# Single edits to a minibinder against an Actinomadura nuclear transport factor 2 family protein

Target, a nuclear transport factor 2 family protein from Actinomadura: MTTANKNLVQQALGELIGTGDVDAFGAFLRDDFVHHRPDATTSTKEEWLANVRAALVPLAGMQVEIEHVLADGDHVVMYSRRRLPDGGPEVAIVDILRVDGGLIAEAWEIIEPVARATANLSWWEPGEN

Starting binder: SEVRELAKKLREELKERAKKAKDKEAGAIALRAFEVTTKNTKLTPEKVKILFRVLKKLIESSN

The two are predicted to dock like this:
Amino acid sequence: MTTANKNLVQQALGELIGTGDVDAFGAFLRDDFVHHRPDATTSTKEEWLANVRAALVPLAGMQVEIEHVLADGDHVVMYSRRRLPDGGPEVAIVDILRVDGGLIAEAWEIIEPVARATANLSWWEPGEN
Amino acid sequence: SEVRELAKKLREELKERAKKAKDKEAGAIALRAFEVTTKNTKLTPEKVKILFRVLKKLIESSN
């Protein structure tokens, strides 16, 4: 079950990254899919797919390295590093996806520039350099 | 509330593990992902525990 959930998530992202076919990617999502943003706002499936389609234009040629795909029950976490080919900053991304009925039902995405991630950890431990 | 107190406790446990991760970026973003999801989504205690376990796996896989 967790292997099937990991495979589903990897297939969905591979379809989107490899082909740019947003409609084919949308077939991996439940009709009641909800996307959560870090600012506590949400998008429906239709709204999120429109955002994805718009984002693929400026992100053309984005390089994606998937570092880990991990699961516990119905939840999958994917950690990736992404970079534009023209030298933009590298970002680290965590996607948390809940699978229900063989489709992705819910997702959260956290994006951090790689240079900032360790500075945030040092902030929590002010006595360490 | 019970959920808020659980999230605070588990966040501190993730923080300690993130400090020991060899991939500090993975550790830091995993901790932030836990904080954001538990702060911004109404979750049951069981869902908070699931998020803790899966993000802990990410931190530990980065060692």

All structures and changes in binding described here were predicted by computation, and none was checked by measurement.

## K47N

K47, in binder helix 3, touched target H75 and formed a salt bridge with E106, near the like-charged R98. The predicted effect of K47N was strongly negative. Asparagine kept no lasting target contact, and binder T41 lost its hydrogen bond to target W108. The shorter, neutral side chain probably lacked the necessary reach and charge.

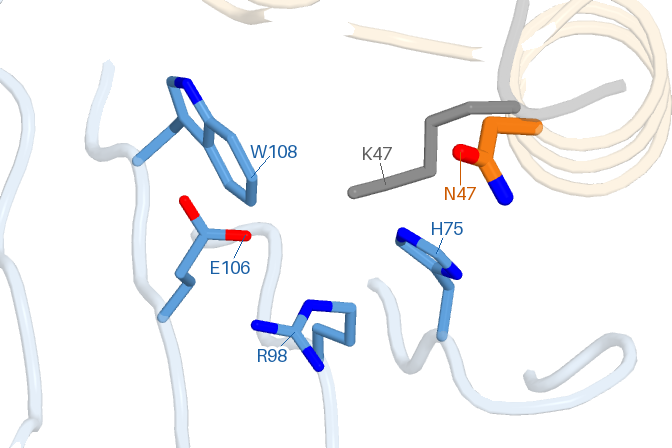
K47N near target H75, R98 and E106, with the old side chain in gray, the new one in orange and target residues in blue. Dashes in these pictures mark polar contacts in a single prediction; the discussion ignores those that don't recur across predictions.

## V54W

V54, also in helix 3, lay against target A71, D72 and V77. The V54W variant scored far below the incumbent. It could not be placed reliably on the target, suggesting that the indole ring was too large for the site.

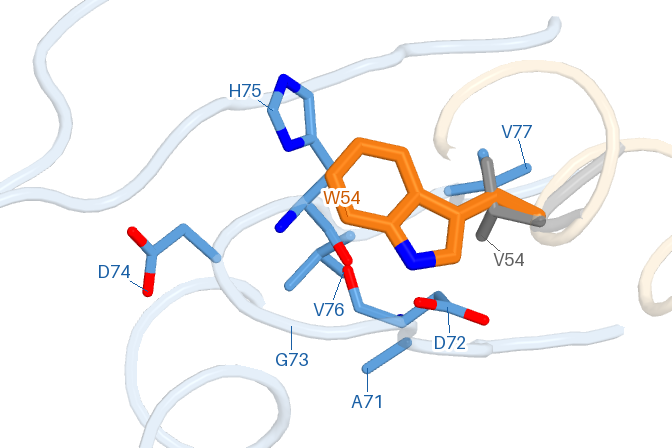
V54W laid onto the earlier design's pose, beside target A71, D72 and V77.

## I50T

I50T replaced a helix 3 isoleucine that contacted target H75. This variant ranked better and became the incumbent. Threonine touched D72 as well as H75. A smaller, polar side chain may have suited these polar neighbors, although no new hydrogen bond appeared.

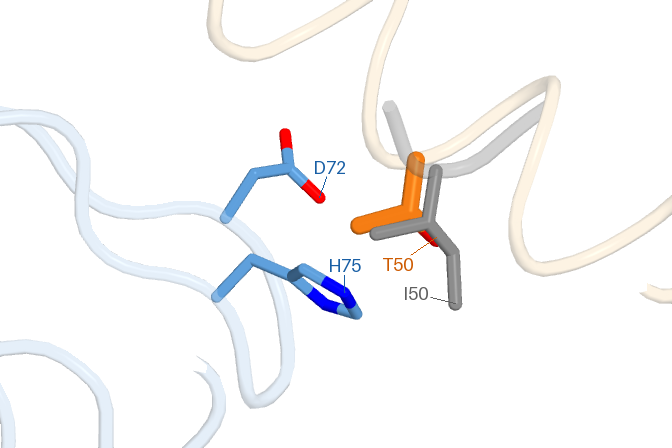
I50T beside target D72 and H75.

## V54L

In the new incumbent, V54 met target L70, A71, D72 and V77. The predicted effect of V54L was positive, and the edit was carried forward. Leucine retained those neighbors and also reached H75. Its extra length probably filled the site without the rigid bulk of tryptophan, and leucine generally favors helices more than valine does.

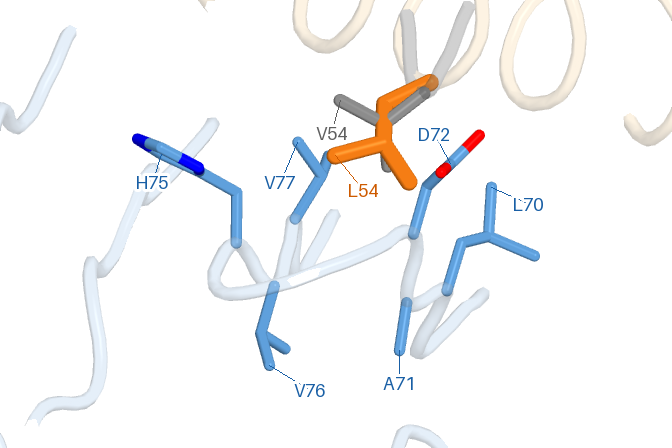
V54L among target L70, A71, D72, H75 and V77.

## L58Y

L58, a turn further along helix 3, rested against target H68, L70 and Y79. With L58Y, the design was expected to be a much weaker binder. No dependable binding arrangement emerged, possibly because the ring did not fit the space leucine had occupied.

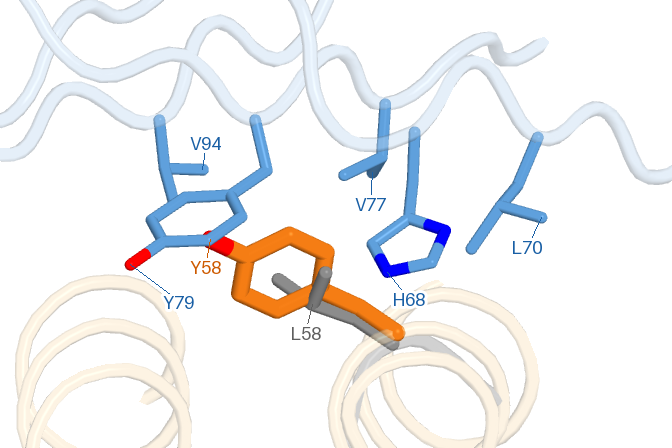
L58Y laid onto the earlier design's pose, near target H68, L70 and Y79.

## A33L

A33, in binder helix 2, faced target V94 and I110. The A33L variant was markedly inferior by the score. Leucine kept both neighbors and added I96, but binder I29 lost touch with target Y79. The larger side chain may have shifted a closely seated helix, so the added hydrophobic contact did not mean a better fit.

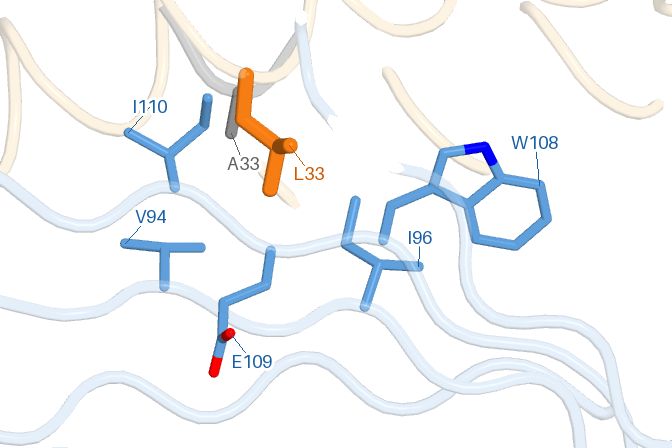
A33L facing target V94, I96 and I110.

## L58F

L58F placed phenylalanine where leucine met target H68, L70 and Y79. It ranked much worse than the incumbent. As with tyrosine, the position of the binder was uncertain, which pointed to the ring rather than the hydroxyl as the likely obstacle.

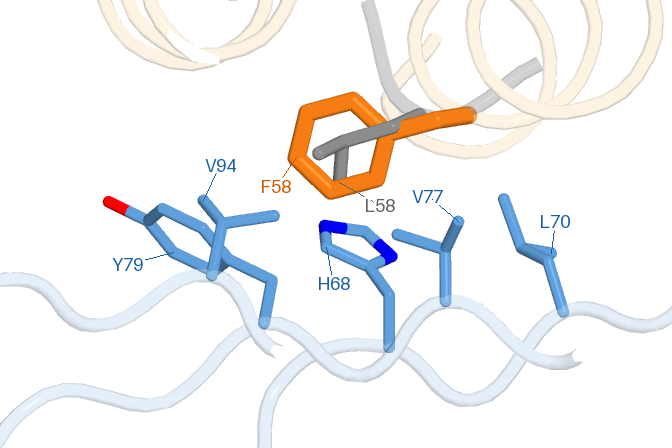
L58F near target H68, L70 and Y79.

## L54W

Binder L54 contacted target L70, A71, D72, H75 and V77. For L54W, the predicted effect was large and negative. Tryptophan again left the complex poorly defined, consistent with a site that had room for leucine but not for a fused ring.

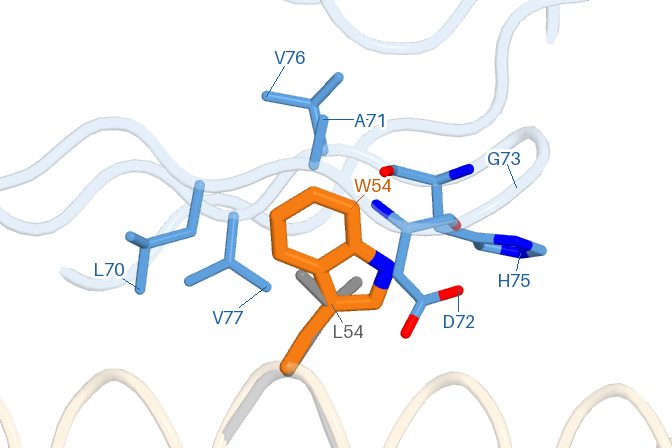
L54W laid onto the earlier design's pose, beside target L70, A71, D72, H75 and V77.

## V36E

V36, in helix 2, touched P38 in a target loop. V36E scored below the incumbent. Glutamate lay against target I110 instead and formed no salt bridge, while binder A33 lost contact with target V94. A charged group was probably a poor match for these nonpolar surroundings.

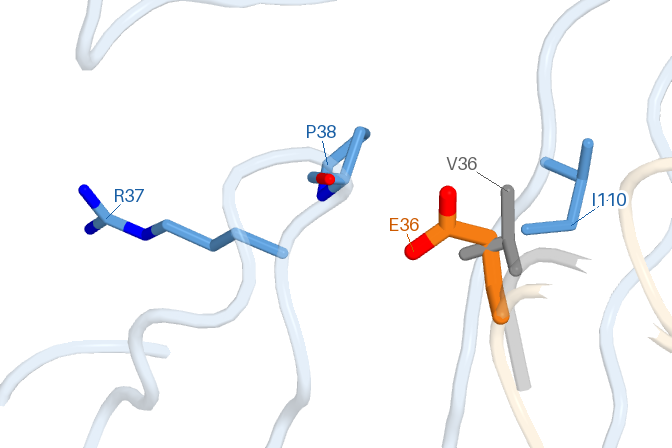
V36E near target R37, P38 and I110.

## A33I

A33I exchanged the alanine facing target V94 and I110 for isoleucine. The resulting design was expected to be a far weaker binder. Its placement could not be predicted with confidence. Together with A33L, this suggested that the helix sat too close to the target strands to admit a bulky side chain.

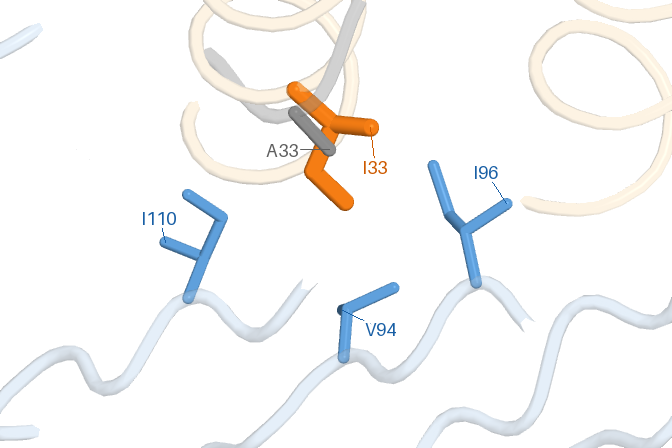
A33I near target V94, I96 and I110.

## N40L

Binder N40, at the end of helix 2, hydrogen-bonded to the backbone of target P38 and touched target A40. The N40L variant ranked worse. Leucine preserved the A40 contact, but its side chain could not form the hydrogen bond, a loss that likely explained the decline.

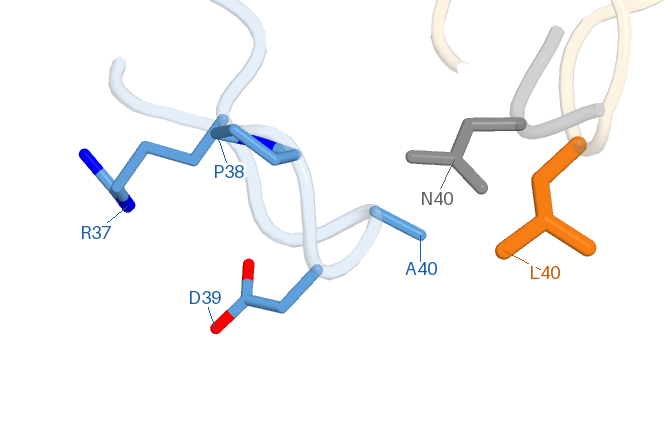
N40L beside target P38, D39 and A40.

## I29E

I29, in helix 2, was surrounded by target Y79, A92, I93, V94, I110 and E112. I29E proved far inferior by the score. No reliable complex was obtained. Burying a carboxylate in this largely hydrophobic patch, next to the like-charged E112, was presumably costly.

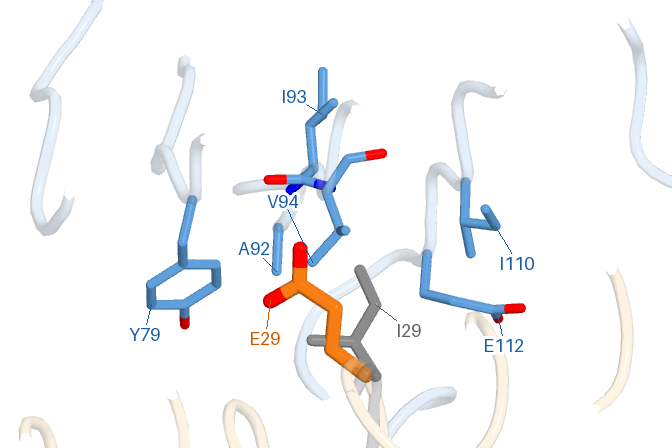
I29E laid onto the earlier design's pose, among target Y79, A92, I93, V94, I110 and E112.

## I29F

I29F put an aromatic ring in place of the same isoleucine, nestled between target Y79, V94, I110 and their neighbors. The predicted effect was negative. Phenylalanine kept Y79, A92 and E112 but traded I93, V94 and I110 for V114 and A117, and binder D23 lost its salt bridge to target R81. The ring apparently sat less well in the patch, so hydrophobicity alone did not seem sufficient.

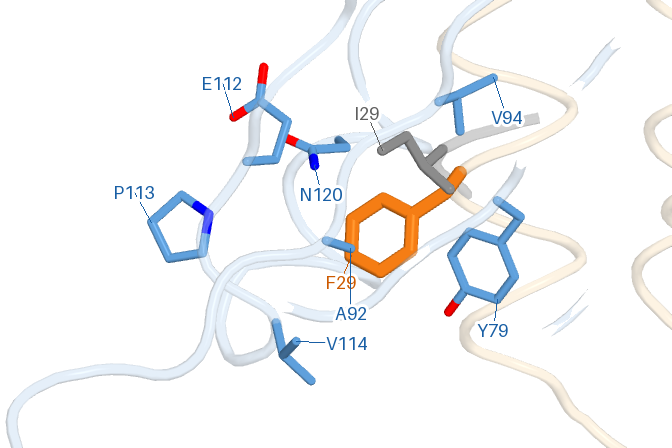
F29 of the I29F variant near target Y79, A92, V94, E112 and V114.

## L58H

L58H substituted histidine for the leucine adjoining target H68, L70 and Y79. This variant scored far below the incumbent. Its binding arrangement was unresolved, like those of L58Y and L58F. The site thus appeared to disfavor flat rings, whether polar or nonpolar.

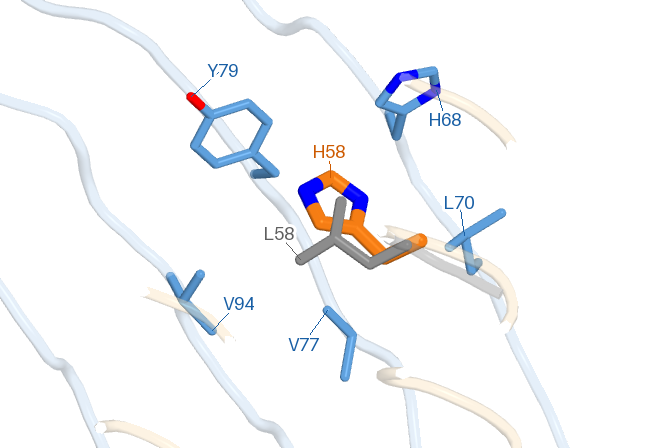
L58H laid onto the earlier design's pose, near target H68, L70 and Y79.

## K57R

K57, in helix 3, donated a hydrogen bond to the backbone of target A71. K57R was superior by the score and became the incumbent. Arginine maintained that bond and also lay against L70. Its longer side chain and broad guanidinium group probably covered more of the strand while preserving the positive charge.

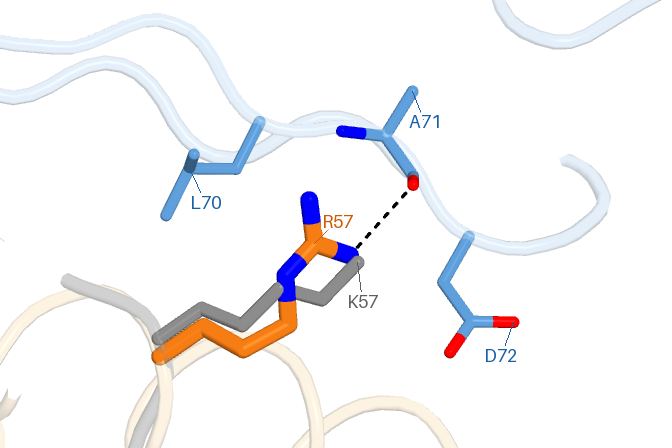
K57R beside target L70, A71 and D72.

## L51P

L51, within helix 3, touched target H75. The L51P variant ranked far worse. Proline made no persistent target contact, and binder N40 and T41 lost their hydrogen bonds to target P38 and W108. Lacking a backbone amide hydrogen, proline likely distorted the helix and disturbed the neighboring interface.

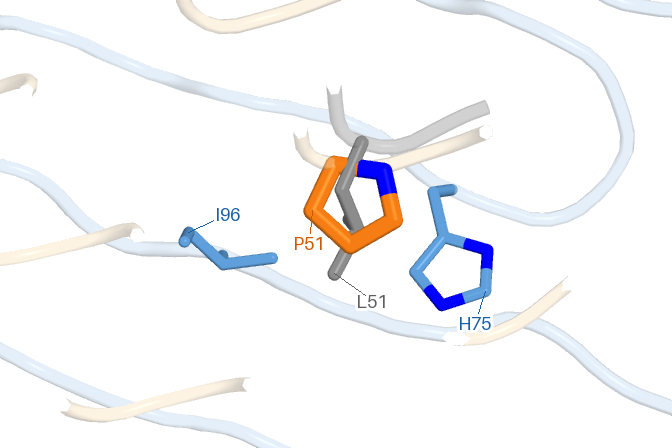
L51P near target H75 and I96.

## The resulting design

The best design carried I50T/V54L/K57R, all in helix 3. It was expected to be a much stronger binder than the starting design, and its interface was predicted with confidence.

Final binder: SEVRELAKKLREELKERAKKAKDKEAGAIALRAFEVTTKNTKLTPEKVKTLFRLLKRLIESSN

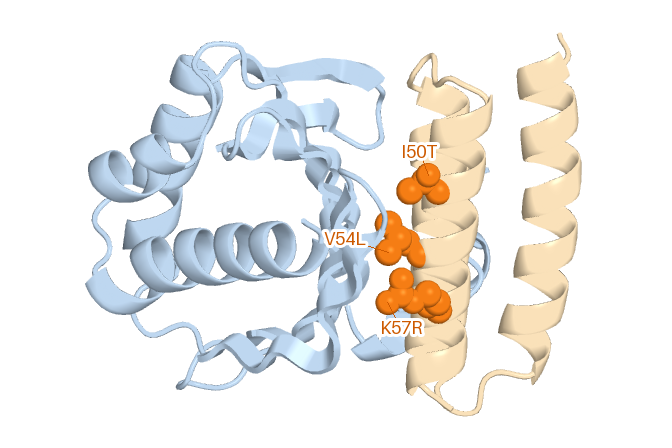
The final complex, with the target in pale blue, the binder in pale orange and the side chains changed by I50T/V54L/K57R as orange spheres.

## What the predictions favor for this target

The predictions favored two helices laid across the target's strands, with closely sized aliphatic side chains at the center. In binder helix 2, this meant isoleucine at 29 against target Y79, V94 and I110, a small alanine at 33 over V94, and a nonpolar valine at 36 beside P38. In helix 3, it meant leucine at 54 along the target stretch from L70 to V77, and leucine at 58 against H68 and Y79.

Around this center, polar side chains were preferred: asparagine at binder position 40 and arginine at 57 for hydrogen bonds to the target backbone, threonine at 50 beside target D72 and H75, and lysine rather than asparagine at 47, next to H75. The final model also retained salt bridges from binder D23 and R53 to target R81 and D72, respectively, and the hydrogen bond from binder T41 to target W108, although these binder positions were never varied.

The predictions argued against aromatic rings at binder positions 29, 54 and 58, bulky side chains at 33, negative charge at 29 or 36, loss of the hydrogen bond at 40, and proline at 51 within the helix.